Side-chain substitutions in a nanobody against a Bradyrhizobium ferredoxin domain

The starting design is a 124-residue nanobody, and modelling does not settle on any one way for it to sit against its target, a (2Fe-2S) ferredoxin domain-containing protein from Bradyrhizobium. None of these binders has been made or tested, so all structures and binding effects are predictions.

The target sequence: MALPSIVRPRRAAPVLVCRKCLKRSDDPKAFRKAIKHALRPEDDRGSGPREKPARIVMTSCFGLCPKRAVVVTGGVRAQRGEYVLVSDTQDIPGALALLRDDQNKSS

The starting nanobody: QVQLVESGGGLVQAGGSLRLSCAASRYLSDSYNVAWFRRAPGKEREFVAAINLRRDNTYYADSVKGRFTISRDHAKNTVSLQMNSLRPEDTAVYYCAIQDRDIIVIGASGFDYWGQGTRVTVSA

In silico complex, binder last:
Amino acid sequence: MALPSIVRPRRAAPVLVCRKCLKRSDDPKAFRKAIKHALRPEDDRGSGPREKPARIVMTSCFGLCPKRAVVVTGGVRAQRGEYVLVSDTQDIPGALALLRDDQNKSS
Amino acid sequence: QVQLVESGGGLVQAGGSLRLSCAASRYLSDSYNVAWFRRAPGKEREFVAAINLRRDNTYYADSVKGRFTISRDHAKNTVSLQMNSLRPEDTAVYYCAIQDRDIIVIGASGFDYWGQGTRVTVSA
């Protein structure tokens, strides 16, 4: 019987989004579209991307019940059990950046 | 740079209420998120509630939703946690913390300044 193995596909870590929080948001379709748009690589310069864009994975509840925010995690934040609360679609690019870097703090 | 002091802890019977306060040494600008965390004996610190000071959005852990209310008092420069319908499993040291971010991140490593904590004991 073979031992389990680890594979590392050429794809960015998934973005995990609470399904219930998203469903309760003001405009779930717009929110999901904005995440998908922000995850698109900047590969229109003609070079092939080294890493495929992250997939959006809808999850069950994380145990947080925000009234006016969508709970998102992934990457470094997910490894640390950390969750980003996104209240406005305009915040989505900043929220996605936080999933990759825990040093992005306002001053 | 910012000192936080929690108060209002104590011993209370199950079903009772307590109100915790978090006072800051400086005026808390609207760019801050303020949160309450708790640590029960032998357990890791866990998120309880948070408030975004600019938008007045509030966030609650599932375990306290409907029982706890976080609020802000601009005049006193404090953030409070009203805890109703207390249960023995709410027994913990409660900490307030602040995070200088537009987008709130829940998790212990996301907060910059922490208070020393106030003890809440809920007897059966």
């Amino acid at each position: 019987m073979a031992l389990p193995s680890i594979v590392r596909p050429r794809r960015a870590a998934p973005v995990l989004v609470c399904r219930k929080c998203l469903k309760r948001s003001d405009d779930p379709k717009a929110f999901r579209k904005a995440i998908k748009h922000a995850l698109r690589p900047e590969d229109d310069r003609g070079s092939g991307p080294r890493e495929k864009p992250a997939r959006i994975v809808m999850t069950s509840c994380f145990g947080l019940c925000p009234k006016r925010a969508v709970v998102v995690t992934g990457g470094v934040r997910a490894q640390r059990g950390e969750y980003v609360l996104v209240s406005d679609t305009q915040d989505i690019p900043g929220a996605l950046a936080l999933l990759r870097d825990d040093q992005n703090k306002s001053s | 740079q910012v000192q936080l002091v929690e108060s209002g802890g104590g011993l209370v019977q199950a079903g009772g209420s307590l109100r915790l306060s978090c006072a800051a040494s400086r005026y808390l600008s609207d760019s801050y998120n303020v949160a309450w965390f708790r640590r029960a004996p032998g357990k890791e610190r866990e998120f309880v509630a948070a408030i975004n000071l600019r938008r007045d959005n509030t966030y609650y852990a599932d375990s306290v939703k409907g029982r706890f209310t976080i609020s802000r008092d601009h005049a006193k420069n404090t953030v409070s946690l009203q805890m109703n319908s207390l249960r023995p499993e709410d027994t913990a040291v409660y900490y307030c913390a602040i995070q200088d971010r537009d987008i709130i991140v829940i998790g212990a490593s996301g907060f910059d300044y922490w208070g020393q904590g106030t003890r809440v004991t809920v007897s059966a």

Residues are numbered sequentially along each chain, with no antibody numbering scheme. Each variant is built on the running best, initially the starting design, and compared with it.

The pair N57W and G107N is expected to weaken the complex with the target. One substitution puts a large aromatic ring in the binder's CDR2 loop, and the other adds an amide side chain to a flexible spot in CDR3. Neither design has a reliable placement, so contacts cannot explain the loss or assign it to one substitution. The starting design stays.

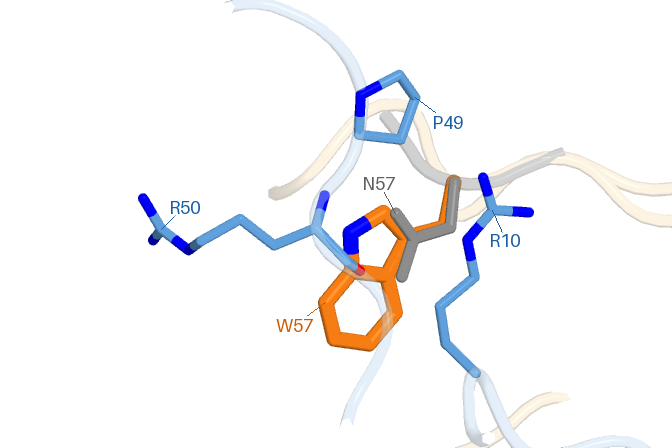
N57W near target R10, P49 and R50, with the old binder laid onto the new pose, the old side chain in gray, the new one in orange and target residues in blue. Each close-up shows one of several predicted models, with close polar atoms joined by dashes; the discussion ignores those that don't recur across predictions.

With S109N applied, predicted binding is enhanced. The nanobody now takes up a defined position, in which the new CDR3 asparagine grazes target loop residues E82 and K105. An amide reaches farther than serine's hydroxyl and may suit these charged surroundings, although such light contact is a thin explanation. This variant becomes the running best.

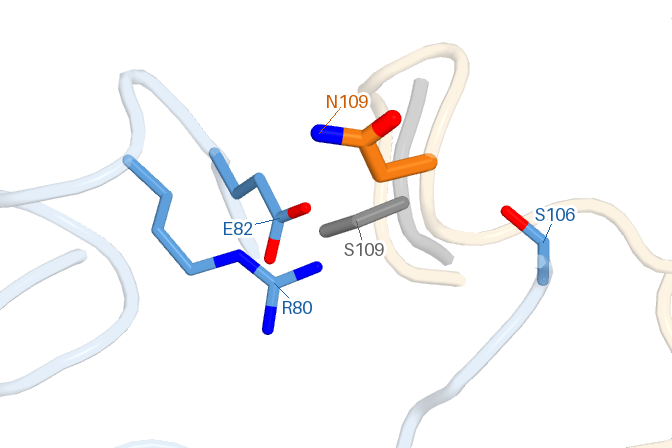
S109N beside target R80, E82 and S106.

G107K is predicted to be a strongly affinity-reducing change. The binder's glycine just brushes target E82, and with lysine there the complex loses its defined arrangement. A positive charge beside a glutamate looks attractive on paper, but glycine's small size or backbone freedom may matter more here.

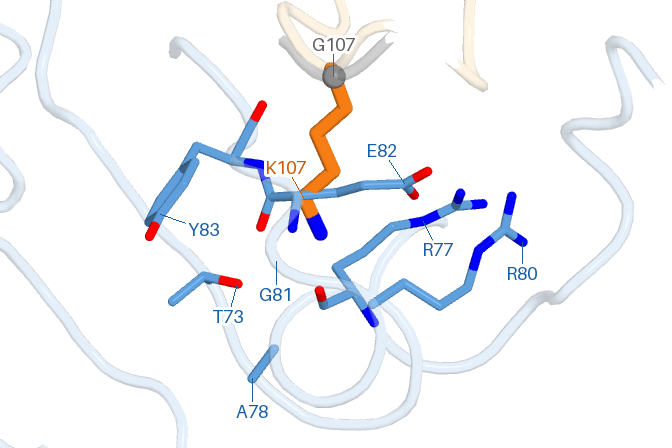
G107K laid onto the earlier pose, among target R77, R80, G81, E82 and Y83.

When I106R is applied, the modelled interaction should weaken sharply. This CDR3 isoleucine rests against target L64 and L85, while its backbone hydrogen-bonds to that of target Y83. The arginine variant cannot be placed reliably, plausibly because a long, charged side chain is costly to bury against leucines.

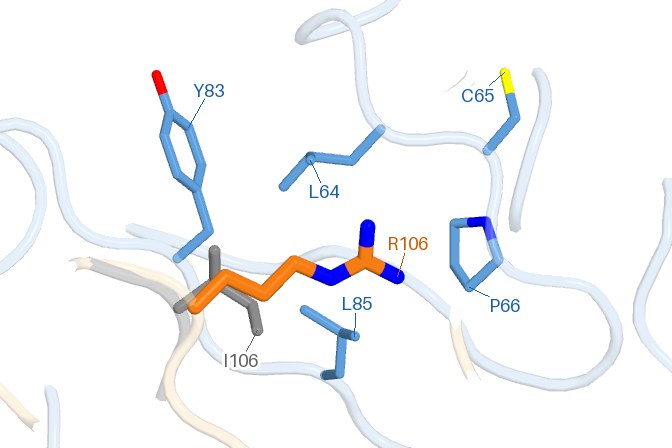
I106R laid onto the earlier pose, with target L64, P66, Y83 and L85.

R101Y is expected to weaken the complex greatly. In the running best, this CDR3 arginine lies near R77 in a target helix, so removing its positive charge might seem to relieve a repulsion. Yet the tyrosine variant finds no settled position, and the contacts do not explain why arginine is preferred.

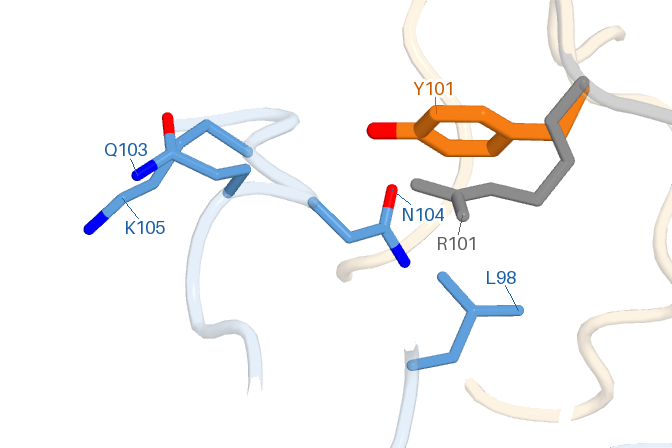
R101Y laid onto the earlier pose, near target L98, Q103, N104 and K105.

With I104W applied, binding is presumably much reduced. The binder's I104, also in CDR3, lies against L85 in a target strand and shares a backbone hydrogen bond with it. Tryptophan leaves the binding mode unresolved. Isoleucine branches close to the backbone and favors an extended chain, so it probably supports this pairing better than a bulky double ring does.

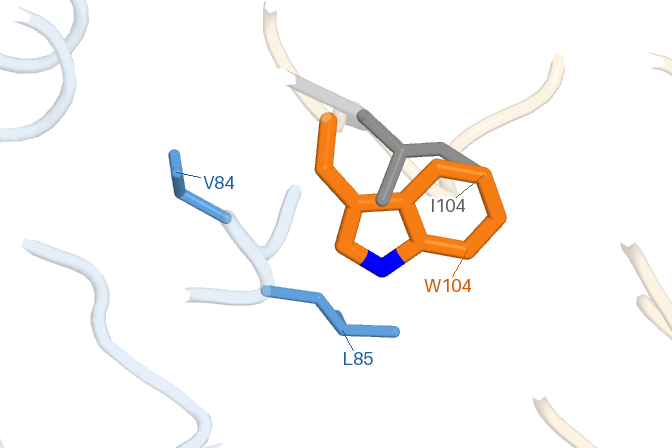
I104W laid onto the earlier pose, beside target V84 and L85.

G107P is computed to lower affinity by a wide margin. The glycine's light touch on target E82 gives way to an uncertain placement of the whole binder. Proline restricts the backbone and lacks an amide hydrogen, which may distort the loop right beside the bond between binder I106 and target Y83.

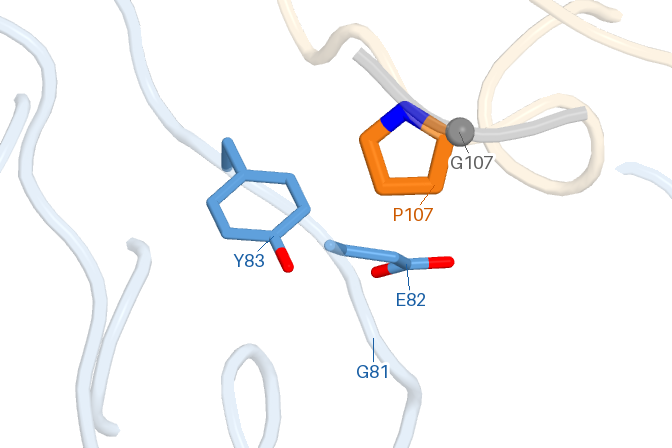
G107P laid onto the earlier pose, next to target G81, E82 and Y83.

When G107N and G110Y are applied together, predicted binding should fall steeply. Both CDR3 glycines skim target E82, and no dependable arrangement emerges once they are replaced. Crowding against that target loop is a reasonable guess, but either substitution could be responsible.

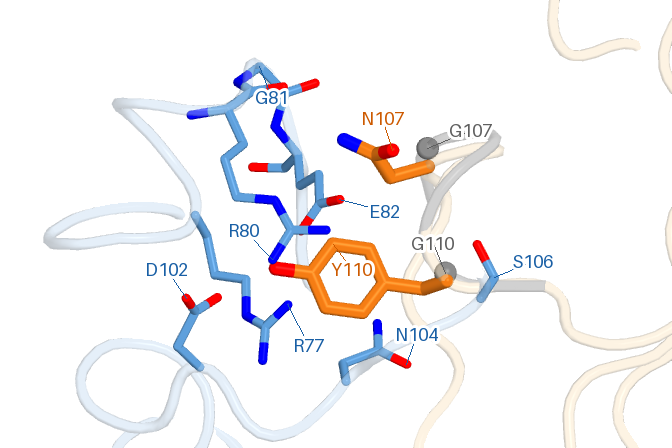
G107N and G110Y laid onto the earlier pose, with target R77, R80, E82 and N104.

R101W is expected to make the complex far weaker. It removes the positive charge near target R77, as tyrosine does, and again the binder has no clear position. Two aromatic replacements now fare badly, which suggests that arginine's flexibility or polarity serves a purpose the contacts do not reveal.

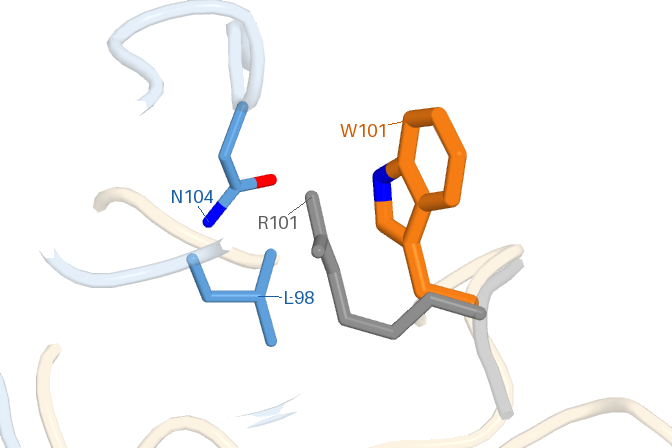
R101W laid onto the earlier pose, near target L98 and N104.

With I106V applied, predicted binding is reduced, though less severely than with arginine at this position. Valine keeps isoleucine's branched, hydrophobic character but is one carbon smaller. Its placement is uncertain, so it is only an inference that it fills the space against target L64 and L85 less completely.

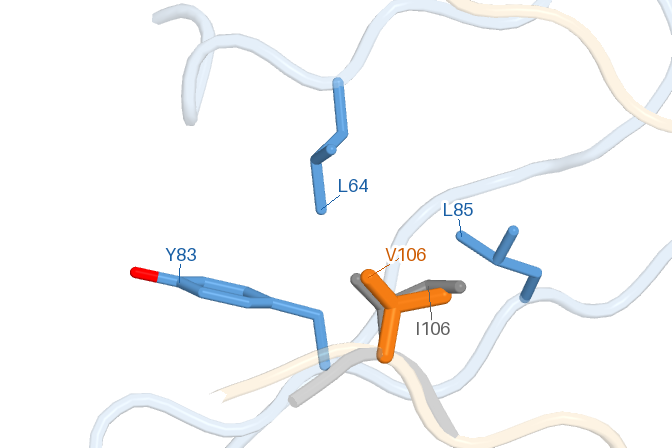
I106V with target L64, Y83 and L85.

I106F is modelled as a large loss of affinity. Phenylalanine is hydrophobic too, but the variant has no trustworthy fit to replace isoleucine's contact with target L64 and L85. The site appears to select for shape as well as greasiness, and a flat, rigid ring may be too much for it.

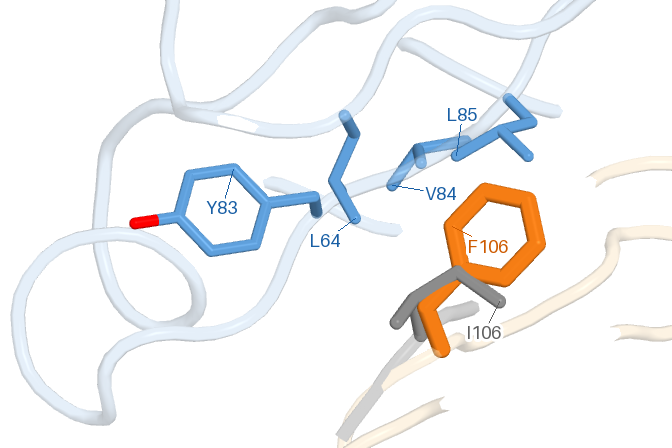
I106F laid onto the earlier pose, against target L64, Y83, V84 and L85.

When I104E is applied, the predicted hold on the target should loosen greatly. A carboxylate replaces the hydrocarbon lying on target L85, and the binder no longer docks consistently. Glutamate would probably have to shed water there with little in return. Its backbone could in principle make the same hydrogen bond, so the side chain seems to matter in its own right.

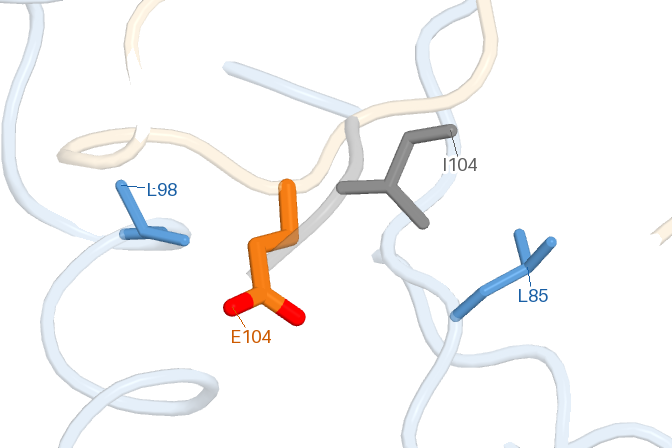
I104E laid onto the earlier pose, with target L85 and L98.

N109Y combined with F111T is expected to weaken the complex severely. Beforehand, binder N109 makes glancing contact with target E82 and K105, and binder F111 has no lasting contact with the target. Afterward the arrangement is undefined. Tyrosine may suit the polar patch poorly, or the phenylalanine may support CDR3 from within, and this variant cannot separate the two.

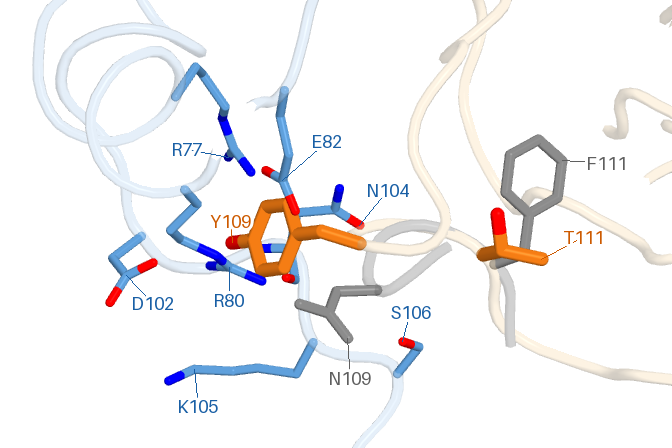
N109Y and F111T laid onto the earlier pose, near target R80, E82, N104 and K105.

With N109F and F111M applied, binding is presumably much reduced as well. The binder again trades its light polar contact at position 109 for an unresolved placement. Keeping position 111 hydrophobic is not enough in this pairing, but both variants add a ring at 109 and remove one at 111, so the cause remains open. The running best still carries only S109N.

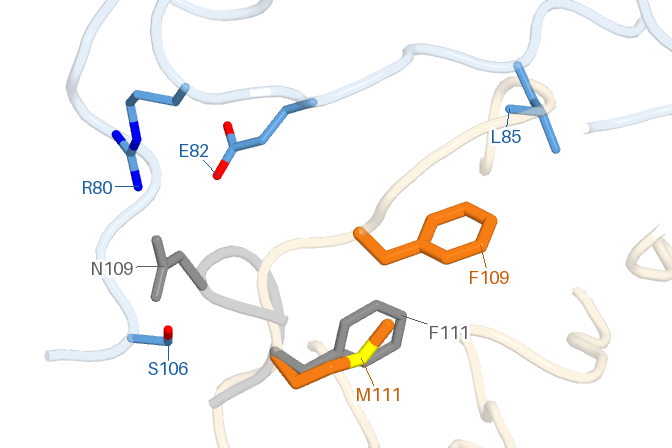
N109F and F111M laid onto the earlier pose, with target R80, E82, L85 and S106.

G110A is predicted to be a strongly affinity-enhancing change. Alanine grazes target E82 just as glycine does, so the contacts do not account for the gain. One possibility is that the added methyl group narrows the shapes CDR3 can adopt, lowering the cost of ordering the loop while taking up little room. G110A joins S109N in the running best.

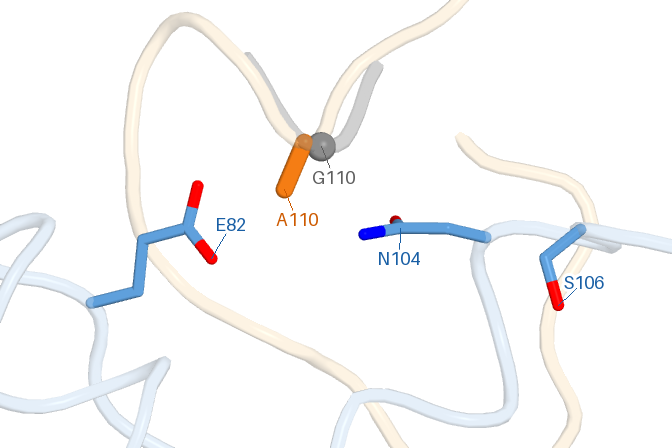
G110A beside target E82, N104 and S106.

When N52Q and N109R are applied, the modelled interaction should strengthen. In CDR2, N52 has no persistent target contact, whereas the longer glutamine just reaches target S87. In CDR3, position 109 goes from brushing target E82 to lying against target R80, and binder V105 stops packing against E82. The two arginines bring like charges together, but their flat guanidinium groups can stack, which may offset the repulsion. Neither substitution can be credited alone, and both enter the running best.

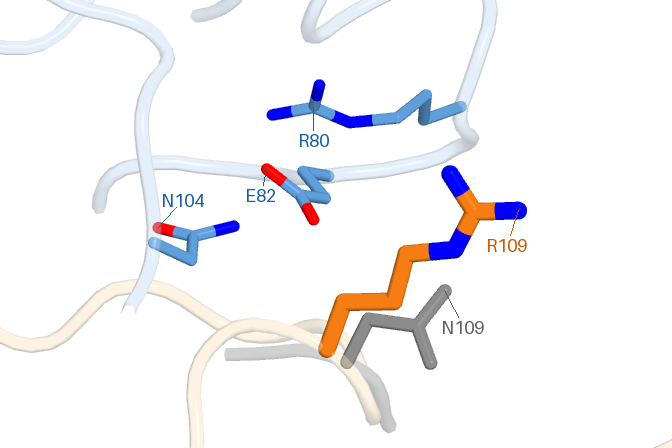
N109R with target R80, E82 and N104.

R55G together with D112E is expected to weaken the complex greatly. The CDR2 arginine hydrogen-bonds to target S87 and forms a salt bridge with target D91, while D112 in CDR3 only skims target K105 and S107. The variant has no reliable placement. Glycine cannot replace the arginine's side-chain bonds, making R55G the likelier cause, although the longer acid at 112 may contribute.

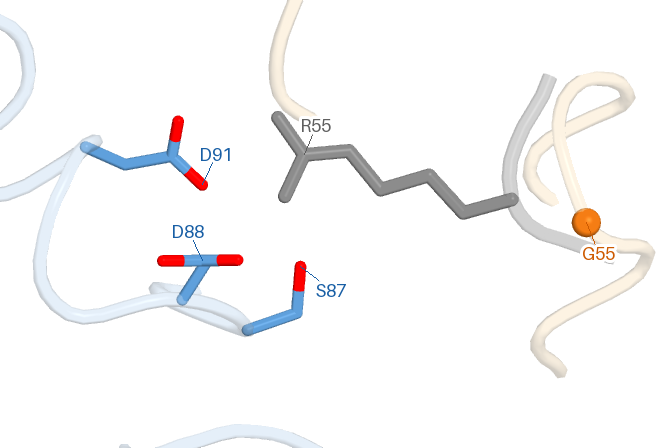
R55G laid onto the earlier pose, near target S87, D88 and D91.

With I106Y applied, predicted binding is sharply reduced. In the running best, isoleucine still sits against target L64 and L85 and pairs its backbone with target Y83, but with tyrosine the fit becomes uncertain. As with phenylalanine, a ring appears to be a poor shape for this spot.

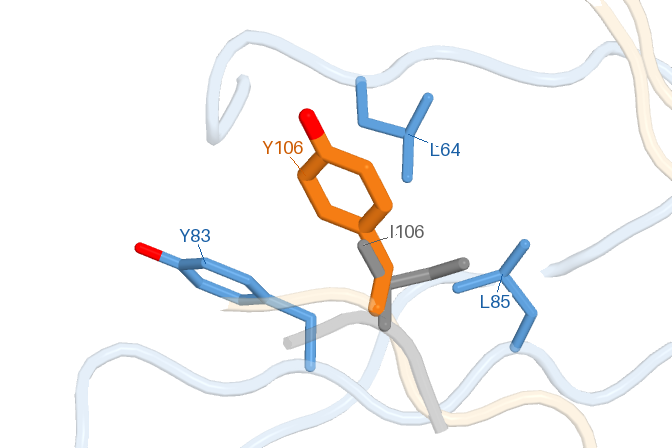
I106Y beside target L64, Y83 and L85.

The variant with A110G and D112P is computed to have much lower affinity. The restored glycine still brushes target E82 but lacks alanine's light contact with target N104, and proline gives up the aspartate's touch on target K105 and S107. Farther along CDR3, binder I106 comes off target L64, and binder D102 is no longer close to the like-charged target D91. These changes suggest a shift in the loop. The result agrees with the earlier gain from alanine, though proline may share the blame.

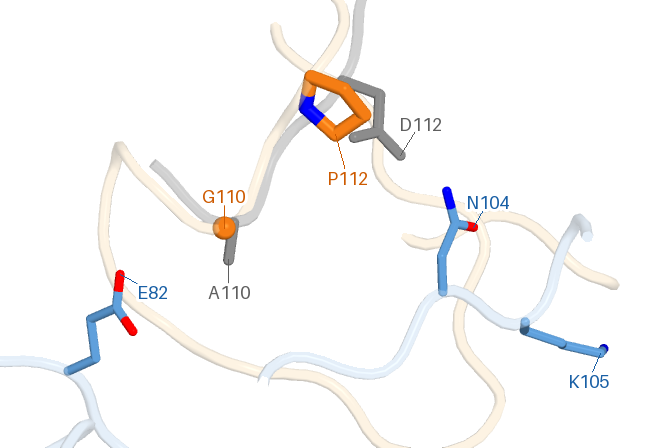
A110G and D112P with target E82, N104 and K105.

The best design overall carries N52Q, S109R and G110A relative to the start, with position 109 passing through asparagine on the way. It is predicted to bind far better than the starting design, and its interface is modelled with moderate confidence.

Its sequence: QVQLVESGGGLVQAGGSLRLSCAASRYLSDSYNVAWFRRAPGKEREFVAAIQLRRDNTYYADSVKGRFTISRDHAKNTVSLQMNSLRPEDTAVYYCAIQDRDIIVIGARAFDYWGQGTRVTVSA

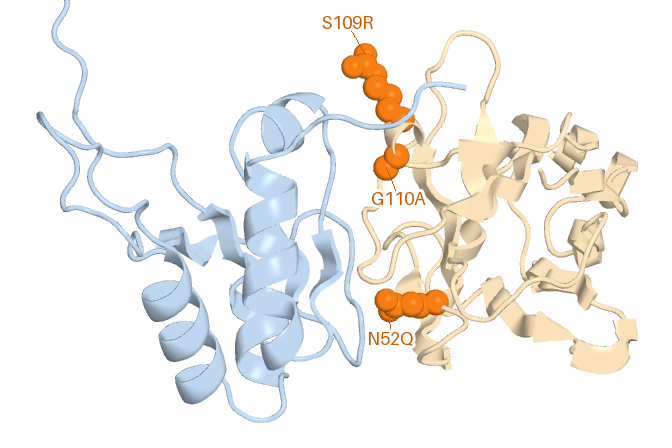
The whole final complex, with the target in pale blue, the binder in pale orange and the side chains that differ from the start as orange spheres.

The predictions favor a binder that lays a hydrophobic stretch of CDR3 along the target. Binder I104 and I106 pair their backbones with target L85 and Y83 respectively, and between them their side chains cover target L85 and L64. Isoleucine is preferred at both over every replacement tried, whether charged, aromatic or, at 106, slightly smaller. Next door, binder I103 leans on the target helix at D91, G94, A95 and L98, although no variant probes it.

Around that core, binder F47 meets target L64, binder Y59 rests on target P66, A69 and L85, and the framework residues D62 and K65 hydrogen-bond to the target backbone at G63 and C65. These positions are also unvaried. Binder R55 supplies a positive partner for target D91 and a hydrogen bond to target S87, and looks worth keeping.

Toward the edges, the predictions favor glycine at binder position 107, alanine at 110, and glutamine at 52 together with arginine at 109. They disfavor aromatic replacements for binder R101, a ring at 109 combined with the loss of F111, and proline at 112 combined with glycine at 110. Against this target, a nearby like charge or a faint contact is not enough reason to treat a binder residue as expendable.